A binder for this site on the phosphocarrier protein HPr from Fusobacteriales must solve a mixed chemical problem. Positively charged side chains stand beside exposed hydrocarbon ones, so a partner has to cover a greasy surface without stranding the charges away from water.

Target sequence: MEIELTVNNASGLHSRPAGKLVNTAVKFKSEIMLYNGDKTANAKRILSLLKLGASKGSRIKVVIEGEDEKEAMTEIKRLFYNNFGE

Starting nanobody sequence: QVQLQESGGGLVQAGGSLRLTCALSERTPSSIEMGWFRQPPGKEREFVASLITGTGKPHYTDSVKGRFTISRDNAENTLYLQMNSLKTEDTAVYYCAAEEELPYHQNASQLYWGQGTQVTVSS

Here is the predicted structure of the unmutated complex.
């Protein structure tokens, strides 16, 4: 499954929202990959996320693949739509 | 428990050089990747450079490419950041970080931080 989501946080996908994303992603068996242009990140690896360079307004392609991919996509969308609680 | 200790920060003039050192605990050799982050005044902590433990492959944020070099001495269990051609924009608290795999979640990780070392670049 894939979707395009926008980072709306003023400081982008910095340490706090990246940590929340990891804490959500690890609940699922599916692979969860983020794409910011030519950069890629594994949503279960905090350093990978922080290297993504996703600033405010970044359009992120989220690709989820696995047996629980539908449930995972629902929760990942919720995080982005809620600006990771910020 | 991973323990990280940075040193080597200080005051330097623009165009100068500085070498940061991060001493790593014994548990740090199990890390997936290690790196340096910085927090400029009034801004969030941002990525600077990282080194993959297995391959030694470095990664740099664009603003430091060609000026900064990350390296590791496995025998000394030490991570370095050589900073050349320093600019006033490089002024920040620099943090060493180590990424460890989470127990029971292969391919998932958490990050451990040092306490930081101040780098101030004056014009």
């Amino acid at each position: 499954m894939e979707i395009e989501l926008t980072v709306n946080n003023a400081s982008g996908l910095h340490s706090r929202p990246a940590g929340k994303l990891v804490n959500t992603a690890v609940k699922f068996k599916s692979e969860i990959m983020l794409y910011n242009g030519d950069k890629t990140a594994n949503a279960k690896r905090i350093l990978s996320l922080l290297k993504l360079g996703a600033s405010k307004g970044s359009r992120i392609k989220v690709v989820i693949e696995g047996e629980d991919e539908k449930e995972a996509m629902t929760e990942i969308k919720r995080l982005f739509y809620n600006n990771f609680g910020e | 428990q991973v323990q990280l200790q940075e040193s080597g920060g200080g005051l330097v003039q623009a165009g100068g050089s500085l070498r940061l050192t991060c001493a790593l605990s014994e548990r740090t050799p199990s890390s997936i990747e290690m790196g340096w982050f910085r927090q400029p005044p009034g801004k969030e902590r941002e990525f600077v450079a990282s080194l993959i433990t297995g391959t030694g492959k470095p990664h740099y944020t664009d603003s430091v490419k060609g000026r900064f070099t990350i390296s590791r001495d496995n025998a000394e269990n030490t991570l370095y950041l050589q900073m050349n051609s320093l600019k006033t924009e490089d002024t920040a608290v620099y943090y060493c970080a180590a990424e460890e795999e989470l127990p029971y979640h292969q391919n998932a990780s958490q990050l451990y931080w040092g306490q930081g070392t101040q780098v101030t670049v004056s014009s």

Residues are numbered sequentially along each chain, without an antibody numbering scheme. At the start, the binder's acidic residues meet the target's Arg45 and Lys51, while framework and CDR3 side chains cover its Ile46, Leu47 and Leu50. All structures and outcomes here come from computational prediction, not from measurement. Each candidate is built on the best design so far, called the reference, and compared with it.

## Candidate 1: position 109

S109I replaces a CDR3 serine that rests against the target's Arg45 and hydrogen bonds to the backbone of Lys44 and Ile46. Predicted binding is reduced, and the starting design remains the reference. No reliable arrangement of the complex emerges. Possibly, in this sequence, nothing makes up for the lost hydroxyl.

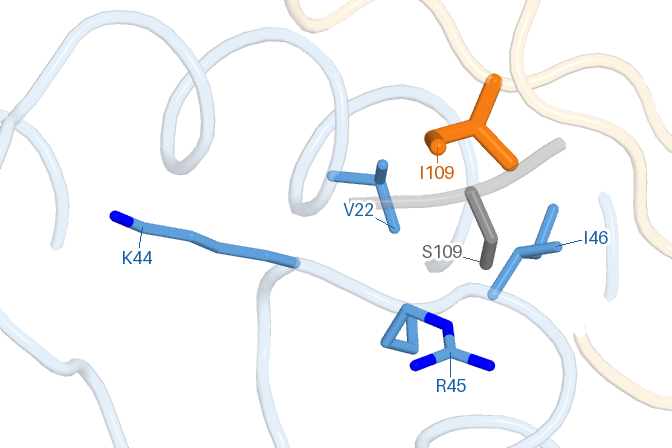
S109I near the target's Val22, Lys44, Arg45 and Ile46, with the old side chain gray, the new one orange and target residues blue. Each close-up shows one of several predicted models, with close polar atoms joined by dashes; the text follows the consensus of the predictions, so the two can differ.

## Candidate 2: position 111

L111N puts an amide in place of a CDR3 leucine lying against the target's Ile46 and Leu47. The edit is predicted to weaken binding and is dropped. The binder's placement becomes uncertain, plausibly because asparagine gives up water to face side chains that offer no hydrogen bonds.

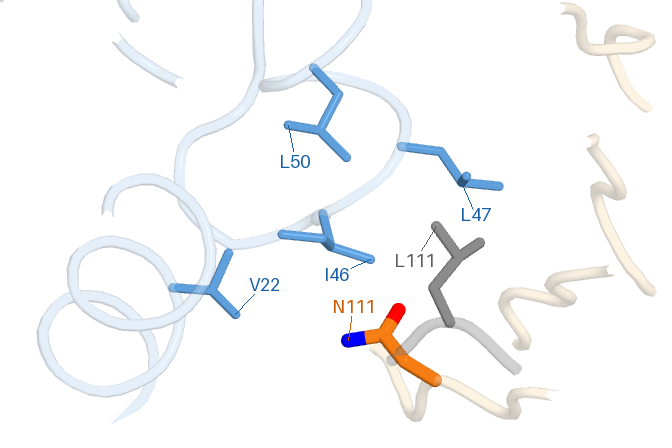
L111N beside the target's Val22, Ile46, Leu47 and Leu50.

## Candidate 3: positions 34, 54 and 101

M34L in CDR1, G54S in CDR2 and E101Y in CDR3 alter residues with no consistent target contact. Predicted binding is improved, and all three edits enter the reference. Tyr101 just grazes the target's Arg45, while Leu34 and Ser54 make no lasting contact. So little contact does not explain the gain. An effect on loop shape is possible, but no single edit can be credited.

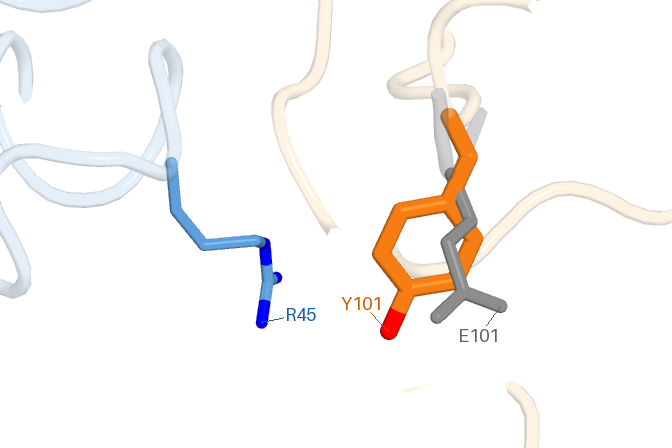
E101Y next to the target's Arg45.

## Candidate 4: positions 50, 99 and 111

S50N, E99L and L111A come together. The binder's Ser50, in CDR2, brushes the target's Leu47 and Lys51, and Leu111 covers Ile46 and Leu47. Glu99, in CDR3, forms a salt bridge with Arg45 and hydrogen bonds to the backbone of Ile46 and Leu47.

Predicted binding is greatly reduced, so the reference stands. The complex has no dependable geometry. Losing both a carboxylate and hydrophobic bulk is a likely cause, though their shares cannot be separated.

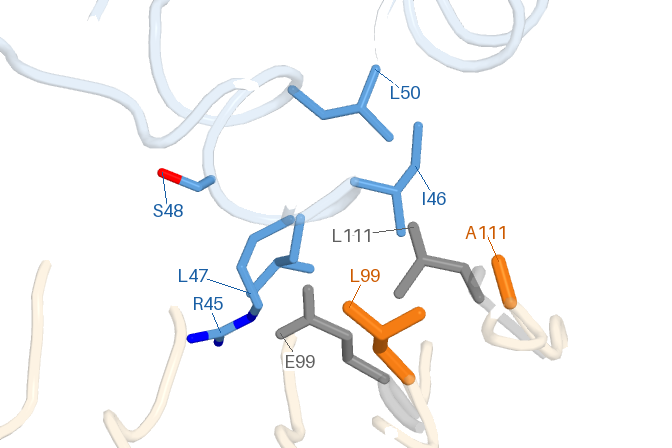
E99L and L111A, overlaid on the reference pose, near the target's Arg45, Ile46, Leu47 and Leu50.

## Candidate 5: positions 33, 99 and 109

The edits are E33L, E99S and S109T. The binder's Glu33, in CDR1, pairs with the target's Arg45 and Lys51 and leans on Leu47, while Glu99 and Ser109 engage Arg45 and the neighbouring backbone. The set is predicted to weaken binding sharply and is discarded. No convincing complex forms, probably because the target's positive charges lose their acidic partners, although the threonine may contribute.

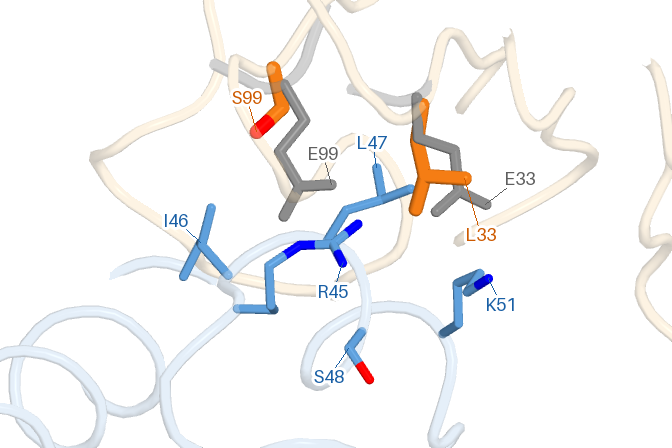
E99S and E33L, superimposed on the reference pose, with the target's Arg45, Ile46, Leu47 and Lys51.

## Candidate 6: positions 32, 106 and 110

I32L changes a CDR1 residue that skims the target's Arg45. In CDR3, Q106Y replaces a glutamine with no regular contact, and Q110L one that lightly meets Ile46. Predicted binding is reduced, and none is kept.

Yet the interface spreads. Leu32 settles against Arg45, and Tyr106 lies along the target's Lys27, Phe28, Lys29 and Lys44, with a backbone hydrogen bond to the last. Leu110 remains marginal. Meanwhile the binder's Glu99 loses its hydrogen bond to the Ile46 backbone, so gains at the rim may come at the centre's expense.

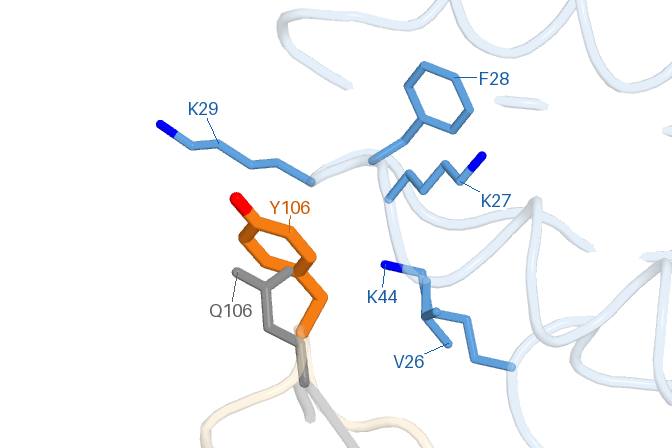
Q106Y among the target's Val26, Lys27, Phe28, Lys29 and Lys44.

## Candidate 7: position 33

E33I alone removes the carboxylate that pairs with the target's Arg45 and Lys51. A large loss of binding is predicted, and the glutamate stays. The binder no longer finds a well-defined position. Isoleucine could in principle still cover Leu47, which suggests that hydrophobic contact cannot substitute for the salt bridges.

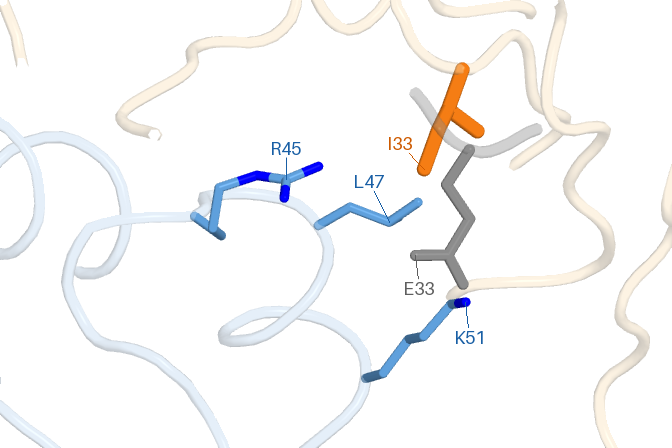
E33I facing the target's Arg45, Leu47 and Lys51.

## Candidate 8: positions 50, 106 and 107

S50Y, Q106F and N107Y introduce aromatic rings. The binder's Ser50 sits at the edge of the target's Leu47 and Lys51, Gln106 has no stable contact, and Asn107 grazes Lys44 and Arg45. Predicted binding is much reduced, leaving the reference as it was. With no trustworthy structure to inspect, crowding near the charged residues is only a guess.

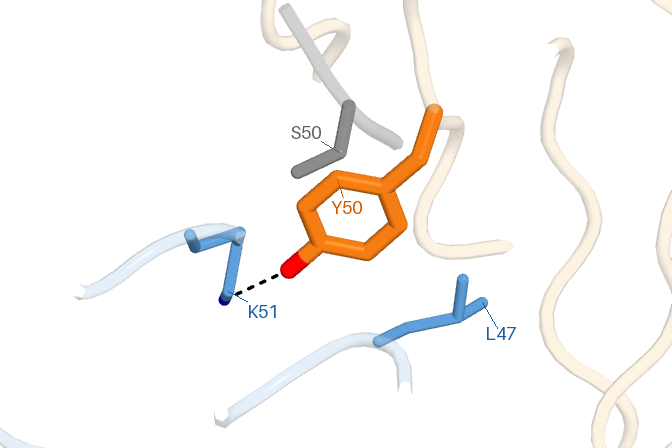
S50Y by the target's Leu47 and Lys51.

## Candidate 9: position 111

L111Y exchanges the leucine over the target's Ile46 and Leu47 for a larger, flat side chain. This is predicted to weaken binding severely and is not retained. The docking is unresolved. Together with the asparagine result, this suggests a need for aliphatic shape and size, which neither a small amide nor a phenol supplies.

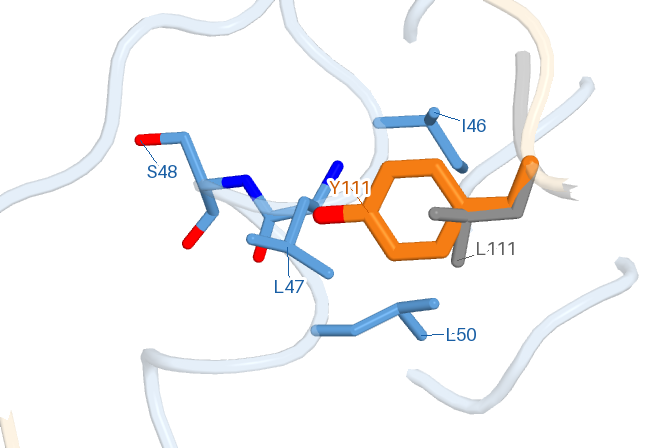
L111Y, placed on the reference pose, near the target's Ile46, Leu47, Ser48 and Leu50.

## Candidate 10: positions 106, 109 and 110

Q106F, S109L and Q110M make CDR3 greasier. Of the old residues, Ser109 engages the target's Lys44, Arg45 and Ile46, Gln110 brushes Ile46, and Gln106 has no steady partner. Predicted binding is reduced, and the reference holds.

Leu109 still rests against Arg45 but lacks the serine's hydrogen bonds, and the binder's Ala108 stops packing against the target's Val26. Phe106 finds no partner and Met110 stays peripheral, so the added hydrocarbon appears to offer little in return.

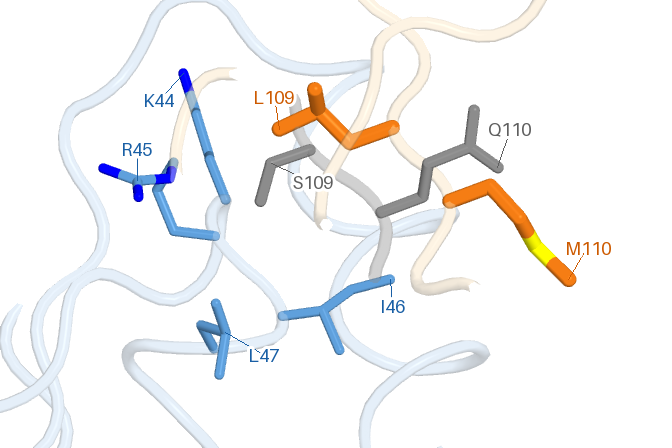
S109L and Q110M alongside the target's Lys44, Arg45, Ile46 and Leu47.

## Candidate 11: positions 33, 99 and 109

E33D shortens the acid that reaches the target's Arg45 and Lys51. E99L and S109F replace the residues that hydrogen bond to the backbone around Arg45. Predicted binding falls steeply, and the edits are set aside. No credible binding mode remains. The polar network is probably disrupted, but this combination cannot tell us whether aspartate alone would serve.

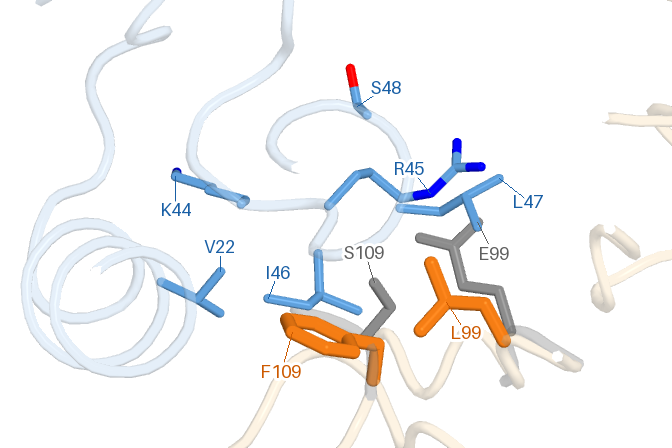
S109F and E99L, mapped onto the reference pose, with the target's Val22, Lys44, Arg45, Ile46 and Leu47.

## Candidate 12: position 105

H105G removes a CDR3 side chain that, in the current reference, only skims the target's Val26. Predicted binding is essentially unchanged, so the reference keeps its histidine. Glycine makes no persistent contact, implying that this light touch contributes little.

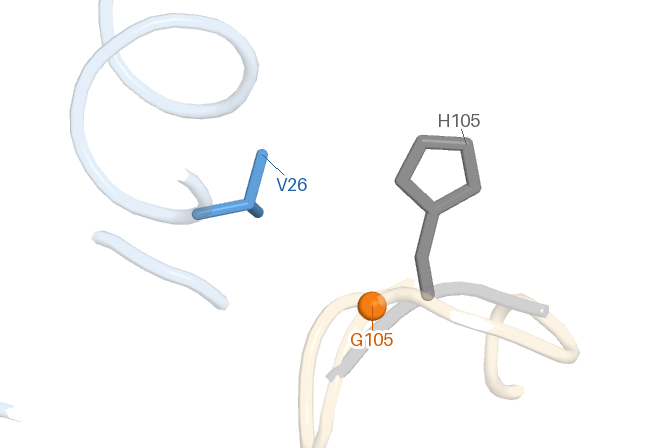
H105G near the target's Val26.

## Candidate 13: position 99

E99Y swaps out the glutamate that pairs with the target's Arg45 and bonds to the backbone of Ile46 and Leu47. The edit is predicted to weaken binding greatly and goes no further. The complex cannot be placed with confidence. A compact carboxylate can meet a positive charge and backbone NH groups at once, which a bulky neutral ring presumably cannot.

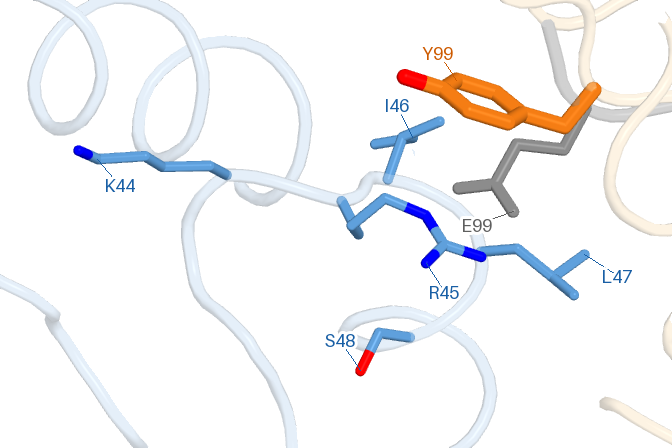
E99Y, laid over the reference pose, by the target's Lys44, Arg45, Ile46 and Leu47.

## Candidate 14: position 109

S109I is now made alongside Leu34, Ser54 and Tyr101. The serine it replaces still touches the target's Arg45 and bonds to the backbone of Lys44 and Ile46. Predicted binding is improved, and this candidate becomes the reference.

The binder shifts. Ile109 nestles against the target's Val22 and Ile46 and makes a backbone hydrogen bond to Asn23, while the binder's Ser50 gains a hydrogen bond to Lys51. In exchange, Glu99 loses its bond to the Leu47 backbone and Ala108 its packing with Val26. The new hydrophobic fit plausibly outweighs these losses. Since the same edit reduced predicted binding in candidate 1, its value seems to depend on the surrounding sequence.

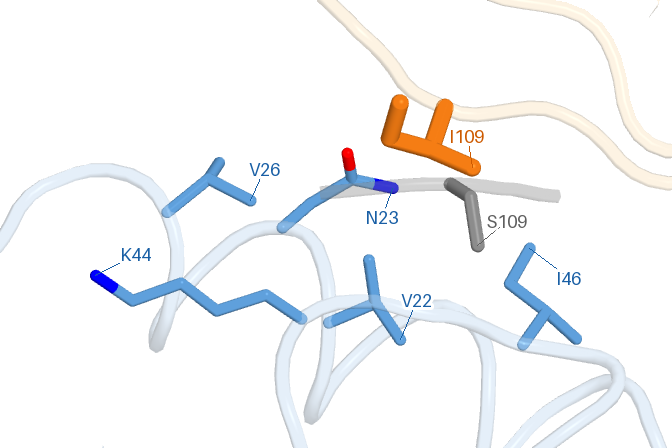
S109I, with the previous binder overlaid on the new pose, among the target's Val22, Asn23, Val26, Lys44 and Ile46.

## Candidate 15: position 97

A97V enlarges a residue at the base of CDR3 that lightly touches the target's Leu47. Predicted binding is strongly reduced, so alanine is retained. The structure is too uncertain to read, but a branched side chain may crowd Leu47 or disturb the loop's base.

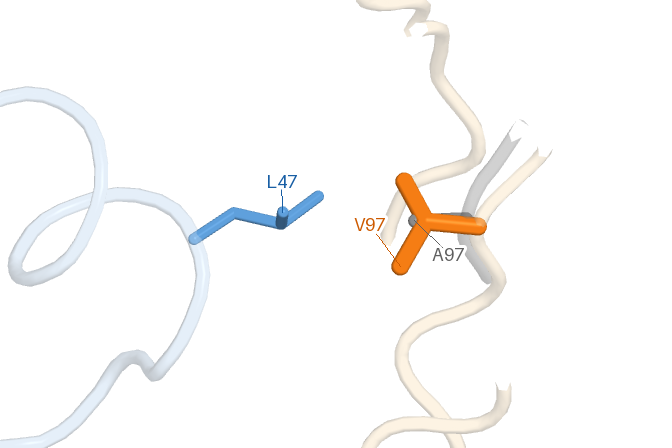
A97V beside the target's Leu47.

## Candidate 16: position 33

E33R reverses the charge of the residue paired with the target's Arg45 and Lys51. It is predicted to weaken binding drastically and is rejected. No settled complex appears. Repulsion is a likely factor, though the neutral isoleucine result suggests that losing the acid is damaging enough.

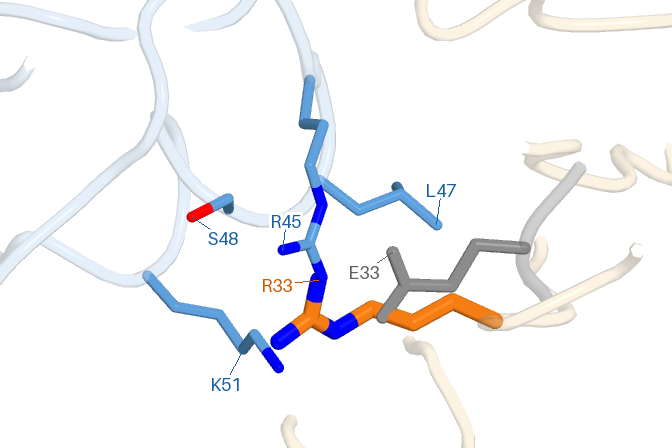
E33R opposite the target's Arg45, Leu47, Ser48 and Lys51.

## Candidate 17: position 108

A108P replaces a CDR3 alanine that now just brushes the target's Asn23. The edit is predicted to strengthen binding greatly and joins the reference. Pro108 itself only grazes Asn23 and Val26. However, the binder's Asn107 now lies against Asn23, and Glu99 regains its hydrogen bond to the Leu47 backbone. Proline restricts backbone rotation, so it may hold the loop in a shape that lets other residues fit.

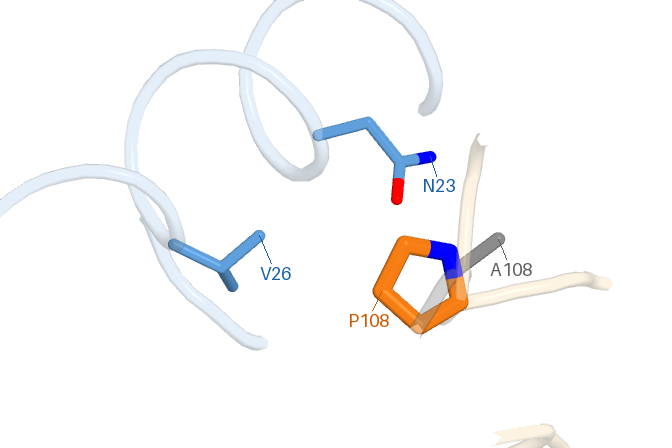
A108P near the target's Asn23 and Val26.

## What this target asks of a binder

The best design is candidate 17, carrying M34L, G54S, E101Y, A108P and S109I. Its interface is modelled with confidence, and its predicted binding is much improved over the start.

Final sequence: QVQLQESGGGLVQAGGSLRLTCALSERTPSSIELGWFRQPPGKEREFVASLITSTGKPHYTDSVKGRFTISRDNAENTLYLQMNSLKTEDTAVYYCAAEEYLPYHQNPIQLYWGQGTQVTVSS

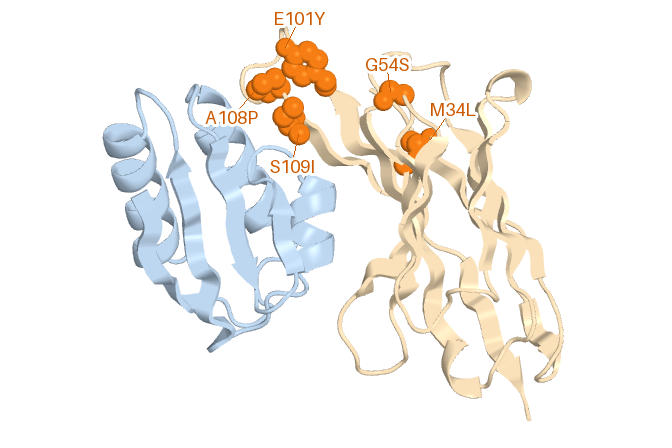
The final complex, with the target pale blue, the binder pale orange and side chains that differ from the start as orange spheres.

The predictions favor glutamate at binder positions 33 and 99, answering the target's Arg45 and Lys51 and the backbone of Ile46 and Leu47. Around these charges they favor a fitted hydrophobic surface: Leu111 over the target's Ile46 and Leu47 and, in the final sequence context, Ile109 against Val22 and Ile46, with proline at 108 probably shaping the loop. The binder's framework residues Phe37, Phe47 and Trp113 complete the cover over Leu47, Leu50 and Lys51, and its Ser50 hydrogen bonds to Lys51, though none of these was tested alone.

The predictions argue against removing or reversing the acidic charges, putting a polar or aromatic residue at 111, enlarging Ala97, and adding rim contacts at the cost of central hydrogen bonds.